Engineer: How does a binder grip a site made mostly of loops, rich in proline and other nonpolar side chains, where many of the polar groups belong to the backbone? The target is a cupin domain-containing protein from Gammaproteobacteria.

Target sequence: MESLLITGCCALALSTSAMAAGPLAITGTDKNIQWAPCPPFFEQTCRLGVLHGNPAEPNADVFFRLDGGEAFPTHTHSSAERMVLVQGKLRVEYEGHDAVTLEPGTYAYGPAEMPHKGQCLSEERCILFIAFEAPVDAFAVD

Starting minibinder, 77 residues: NEEKYLTAEDIKKIMEYAAKTLTPEQQSKLWVLYLVKKNNPDFKLPRNPDDPPPESEPAYEHYEPPPDFIEEYDRLQ

In silico complex, binder last:
């Protein structure tokens, strides 16, 4: 006996409400980045743009942006940070360690809880890719 | 509905206005909520802390704003 085929019901609602995350390619000048201010204890020109993931969950990816010549104050994160400098020339100084200068293509690792500060040394703005291992946070160091 | 939930601008104003009365932990959590809201406009944070969060993202289950800072923000308008 032949199975009855569903005929003429092309209007069956196929739910598209759940979309799987697809591949991404995003540059530092991408106009779709939703730039937000850094925490209030940072300079007013500092920006953070979420690239992928939920910053309240583990494994969010972001761009950190700082205008040329600007510094960021000493702070900590609960999360470790895996970083690559995308643009500019960025000095980063971790407590107890010599300052390092990142150039585009330089990988850096910031341990969880380790206080750090820095400065964009280039005239052009600095853009740093950051992958957070744990949820995003930031705490000023007094 | 819009009046029931904080906007991204509301969250930003709360961070700026109440900065000296918030603990560092509260400041960081509000900042992260701002990032979440900025990148997901459908994310909803109840203005009244006694209201239940909407059924949606698991992130709602991990944070509720301190009850007093929304009241303080509304009082100082």

Analyst: The structures and outcomes here are all computed predictions about the interface, not measurements.

Engineer: Characterise the effect of binder edits V32T and P65V. V32 rests against target P55, A56 and V136, while P65 has no steady contact.

Analyst: Favourable: predicted binding improves, and this becomes the current lead. T32 keeps target A56 and hydrogen-bonds to the V136 backbone. Adding a hydroxyl while keeping valine's shape plausibly helps, though P65V may contribute.

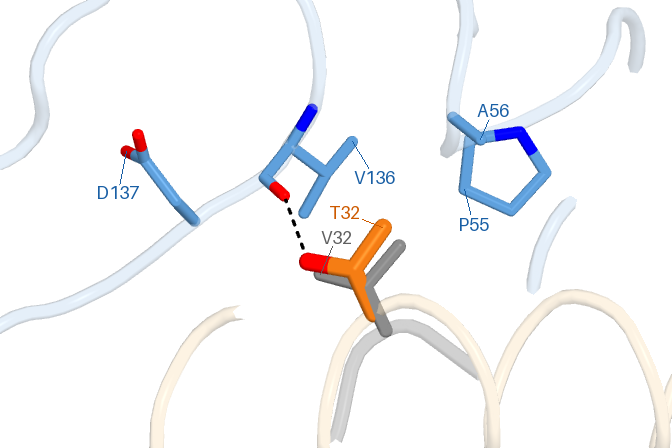
V32T beside target P55, A56, V136 and D137, with the old side chain gray, the new one orange and target residues blue. Dashes in these pictures mark polar contacts in a single prediction; the description keeps to bonds found in a majority of the models.

Engineer: T32 makes that bond, and N39 touches target V50. Will T32K with N39G engage the target more strongly?

Analyst: No, far less strongly in the prediction. K32 only grazes target P135, V136 and D137, and G39 has no steady contact. Losing both the hydrogen bond and the packing probably explains it.

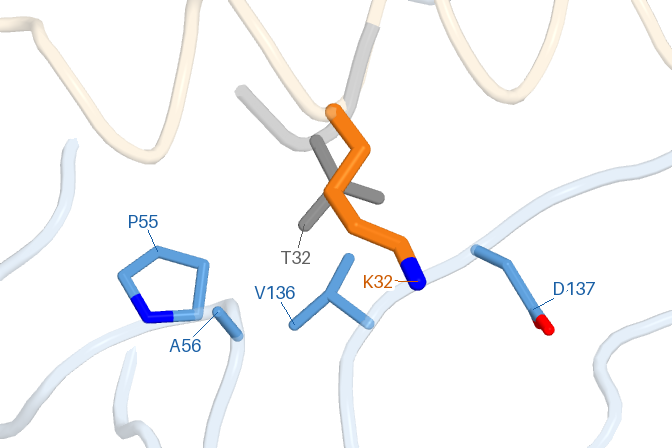
T32K beside target P55, A56, V136 and D137.

Engineer: P24 grazes target F139. W31 hydrogen-bonds to the target's P37 backbone and lies against its C38, P39, L48 and V136 through A138. N39 meets target V50. Gain, loss or no change from P24F, W31M and N39H?

Analyst: A large predicted loss. The binder cannot be placed reliably, so its new contacts are unknown. Removing the broad indole ring is a likely cause, but is not isolated.

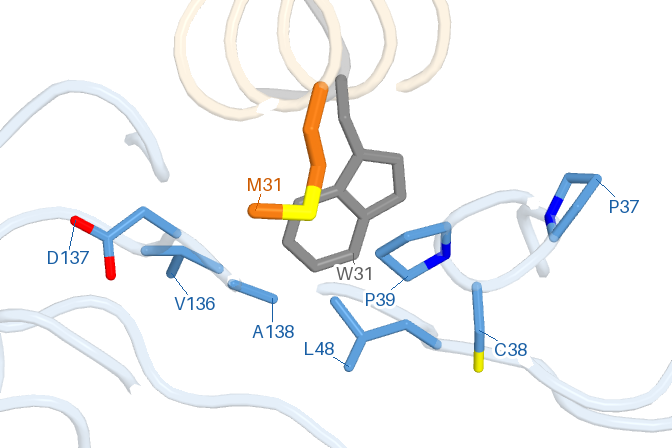
W31M, overlaid on the earlier pose, near target P37, C38, P39 and L48.

Engineer: E2, L22 and P66 lack steady target contacts. How does a variant with E2K, L22M and P66L compare with the current lead?

Analyst: It is predicted to bind far more tightly and takes over. The new residues also lack steady contacts, but T32 now meets target P55, P58 target E57, and H62 target A56, while E25 leaves target F139. The effect may be indirect; the contacts don't reveal its origin.

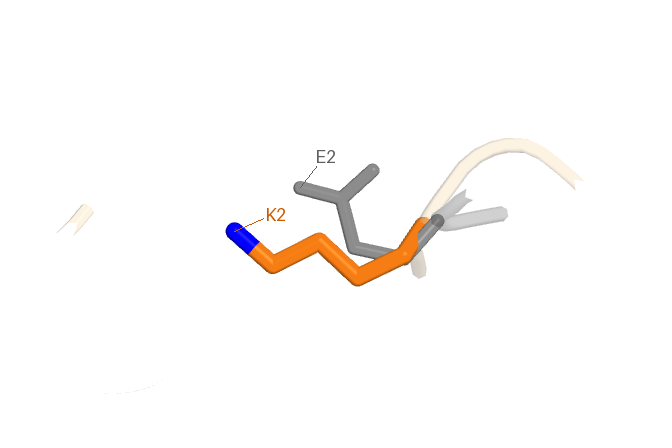
E2K, with no target residue near enough to draw.

Engineer: K12 grazes target P37, L35 touches target L48 and P55, K38 target Q34 and A36, and P58 target E57. Are K12F, L35V, K38G and P58E harmful or helpful?

Analyst: Very harmful, the predictions suggest. F12 settles against target P37, but V35 loses target L48, and G38 and E58 make only glancing contacts. Shortening two side chains on the binder's second helix probably leaves gaps.

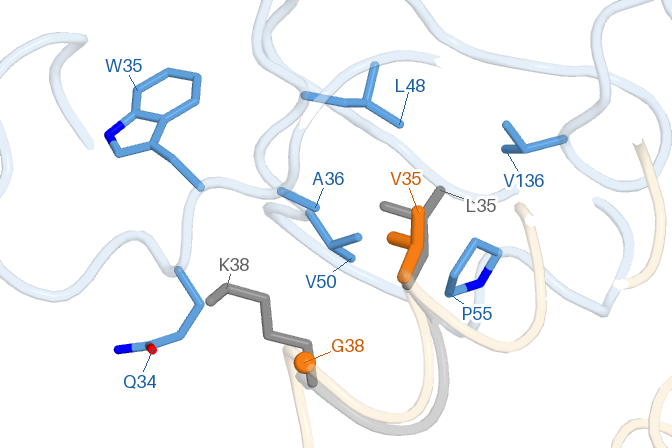
L35V and K38G near target Q34, A36, L48 and P55.

Engineer: S28 hydrogen-bonds to the target's A138 backbone and touches its F139, while A59 brushes target A56. Characterise S28L with A59T.

Analyst: Unfavourable: predicted binding suffers greatly, and no dependable arrangement emerges. Leucine lacks serine's hydroxyl and may crowd the target loop, though A59T could share the blame.

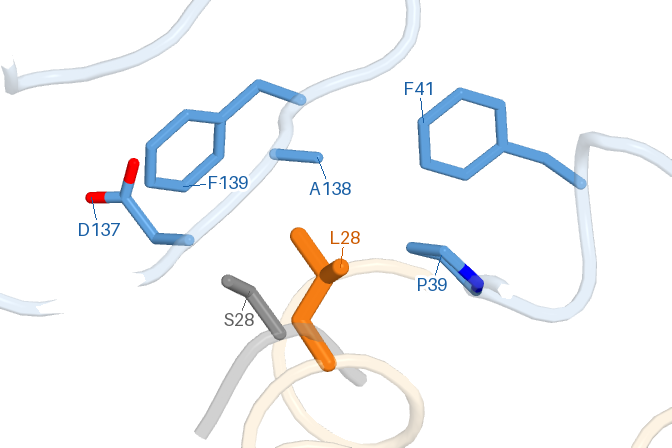
S28L near target D137, A138 and F139.

Engineer: Q27 lies against target P40, and P58 against target E57. Will Q27M with P58V strengthen engagement?

Analyst: No, weaker binding is expected. M27 keeps target P40, but V58 loses target E57 and only skims A56. Proline's rigid ring may help position this binder loop.

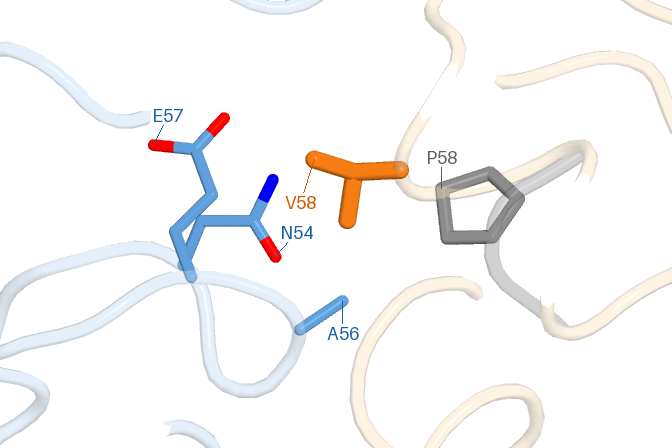
P58V near target N54, A56 and E57.

Engineer: K4 has no steady contact, K12 brushes target P37, and K38 meets target Q34 and A36. Gain, loss or no change from K4P, K12L and K38L?

Analyst: A predicted gain, and all three carry forward. The contacts stay the same, so they don't explain it. Leucine might cover this surface without the cost of partly burying a charge.

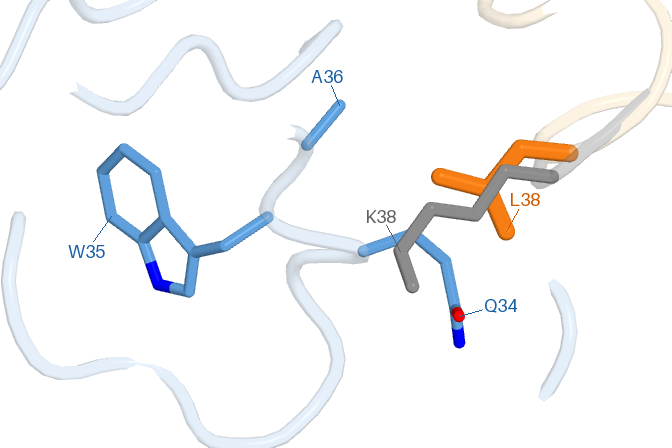
K38L beside target Q34, W35 and A36.

Engineer: L12 grazes target P37, S28 holds target A138 and F139, and L35 spans target L48 and P55. How does a variant with L12F, S28F and L35M compare?

Analyst: Its modelled binding is far weaker than the current lead's. F12 reaches target P37, but F28 trades its contacts for target D137, and M35 shifts to target A36. The hydrogen bonds from binder positions 28 and 32 both vanish, suggesting a displaced second helix.

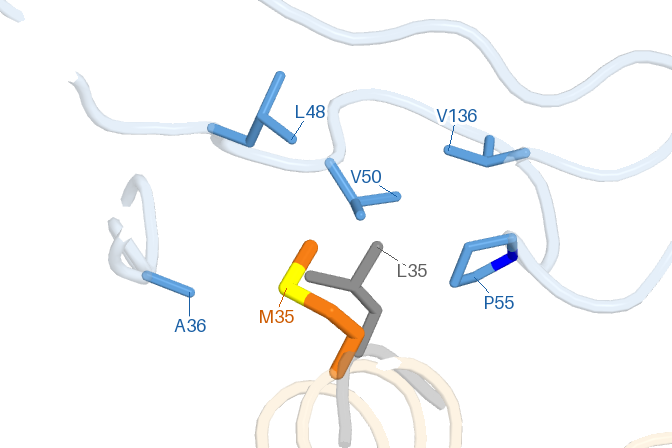
L35M among target A36, L48, V50 and P55.

Engineer: N39 touches target V50, and A59 skims target A56. Is N39T with A59V harmful or helpful?

Analyst: Harmful, by prediction. T39 keeps target V50, V59 brushes target N54 and A56, and the binder's L38 backbone gains a hydrogen bond to target Q34. These contacts leave the decline unexplained.

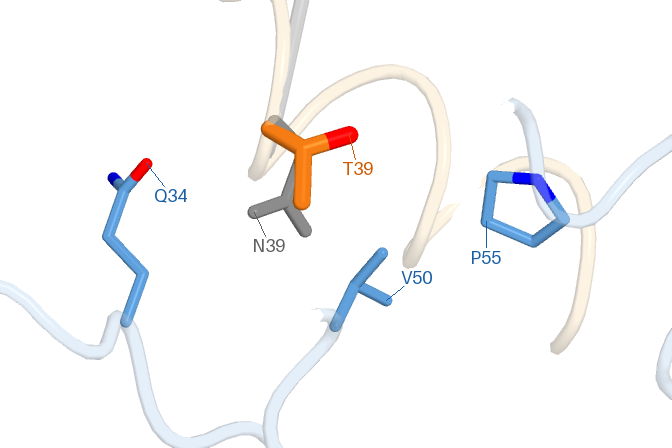
N39T near target Q34, V50 and P55.

Engineer: Characterise M15L, E16Q, L45V and D68K. None of the old residues steadily touches the target.

Analyst: Favourable: computed binding improves, making this the current lead. On the first helix, L15 and A19 now meet target P40, and Q16 grazes target P37 and P40. Q27 gains a hydrogen bond to the target's F41 backbone. Better coverage of the proline ring is a plausible reason, though no edit is isolated.

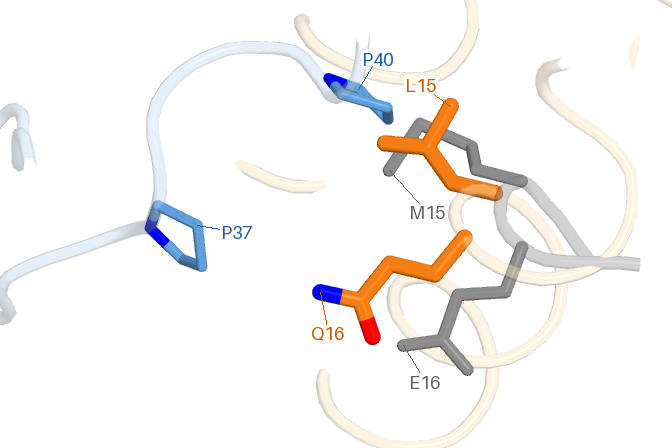
M15L and E16Q near target P37 and P40.

Engineer: L12 now rests on target P37, Q27 holds target P40 and F41, and H62 touches target A56. The binder's own E57 has no steady contact. Will L12E, Q27E, E57N and H62Q strengthen engagement?

Analyst: No, predicted binding is much weaker. E12 and E27 keep their partners, including the backbone bond, but Q62 and P58 lose target A56, and T32 loses target P55. Placing carboxylates against nonpolar rings may also be costly, since they must shed water.

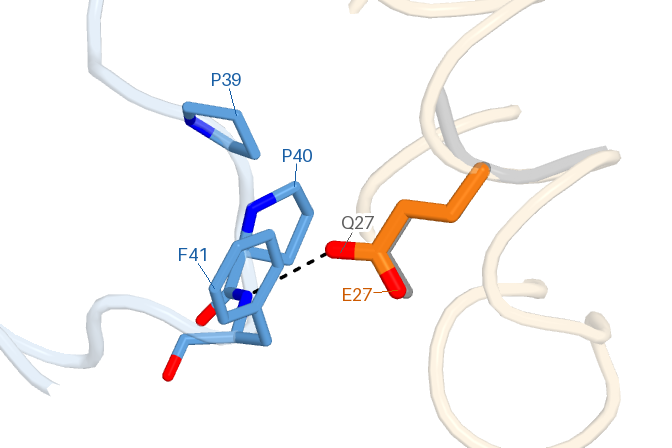
Q27E beside target P39, P40 and F41.

Engineer: A19 meets target P40, Y34 covers target A36 and P37, and N39 touches target V50. Gain, loss or no change from A19V, Y34R and N39D?

Analyst: A large computed loss, with no trustworthy placement to read contacts from. Aromatic rings stack well on proline, so losing Y34 is one suspect among the three.

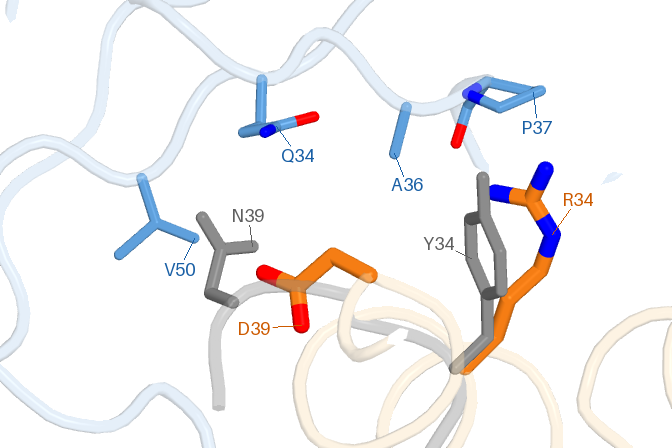
Y34R and N39D near target Q34, A36, P37 and V50.

Engineer: P4, P67 and K68 make no lasting target contact. How does a variant with P4E, P67L and K68E compare?

Analyst: It is expected to bind about like the current lead, which stays. The replacements also remain off the interface, probably explaining the tolerance.

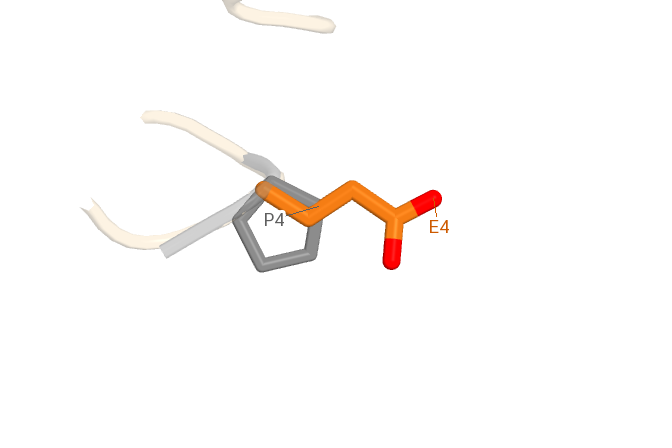
P4E, with no target residue within drawing range.

Engineer: Q16 skims target P37 and P40, and H62 meets target A56. W31 bonds to the target's P37 backbone and touches its C38, P39, L48, V136 and D137. Are Q16Y, W31M and H62F harmful or helpful?

Analyst: Very harmful, as modelled. Y16 lies on both prolines and bonds to the target's C38 backbone, and F62 keeps target A56. However, M31 retains only target C38 and P39, and L35 loses target L48. Methionine seemingly cannot replace the indole's breadth or its hydrogen bond.

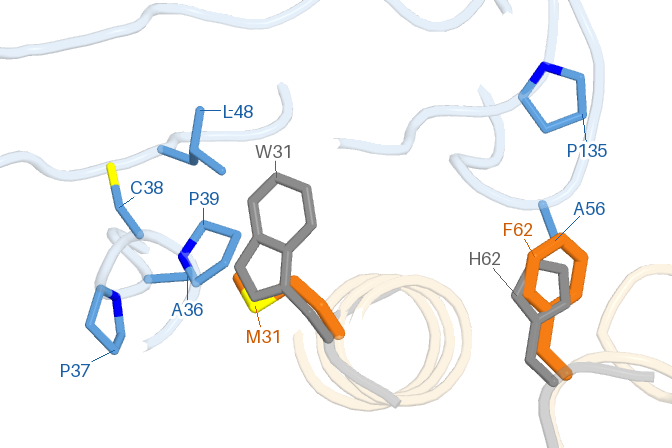
W31M and H62F near target P37, C38, P39, L48 and A56.

Engineer: S28 bonds to target A138 and touches target F139, while H62 meets target A56. Characterise S28N with H62R.

Analyst: Unfavourable: predicted binding suffers. Both replacements keep those contacts, and N28 adds target D137, but Q27 stops packing against target P40 and T32 leaves target P55. The larger side chains may nudge the helix aside.

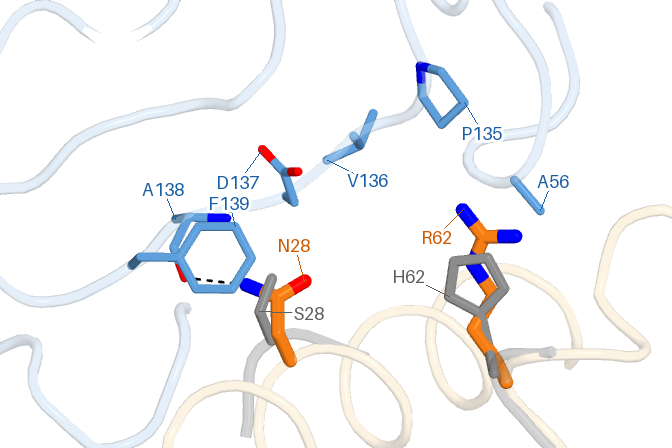
S28N and H62R near target A56, D137, A138 and F139.

Engineer: Q16 brushes target P37 and P40, and S56 has no steady contact. Will Q16E with S56D engage more strongly?

Analyst: No, about as strongly by prediction, so the current lead stands. Neither new residue steadily touches the target, and the glancing contacts lost probably contribute little.

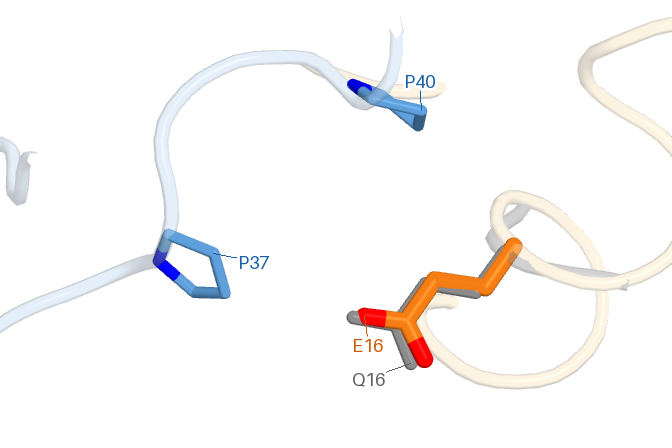
Q16E near target P37 and P40.

Engineer: Which design is best overall?

Analyst: The one carrying E2K, K4P, K12L, M15L, E16Q, L22M, V32T, K38L, L45V, P65V, P66L and D68K. It is predicted to bind far better than the start, with a confidently modelled interface.

Final sequence: NKEPYLTAEDILKILQYAAKTMTPEQQSKLWTLYLVKLNNPDFKVPRNPDDPPPESEPAYEHYEVLPKFIEEYDRLQ

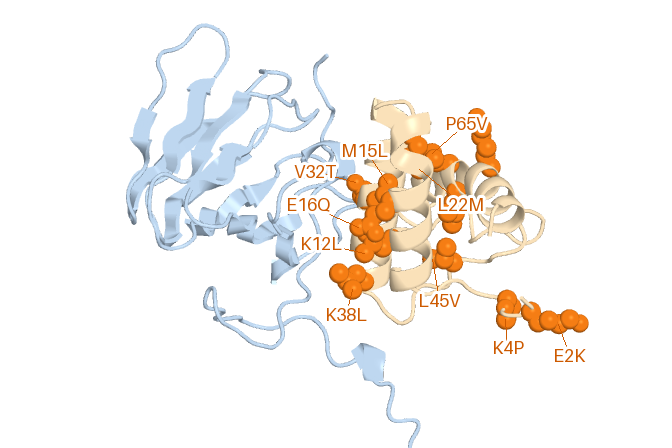
The final complex, with the target pale blue, the binder pale orange and side chains that differ from the start as orange spheres.

Engineer: What does this target want from a binder?

Analyst: The predictions favour a helix that hydrogen-bonds to the target's backbone while covering its nonpolar side chains. Binder Q27, S28, W31 and T32 bond to target F41, A138, P37 and V136 respectively. That suggests a neutral amide at 27, small hydroxyl-bearing residues at 28 and 32, and a broad indole at 31.

Around them, the favoured design puts aromatic Y34 on target A36 and P37, L35 on target L48 and P55, L38 on target Q34 and A36, and N39 on target V50. Nonpolar L12, L15 and A19 cover target P37 and P40, while P58 and H62 meet the loop around target A56.

The predictions disfavour variants with bulk at binder position 28, lysine at 32, acids at 12 and 27, or replacements for W31, Y34, L35, N39, P58 or H62. Every variant combines edits, so each of these preferences is an inference.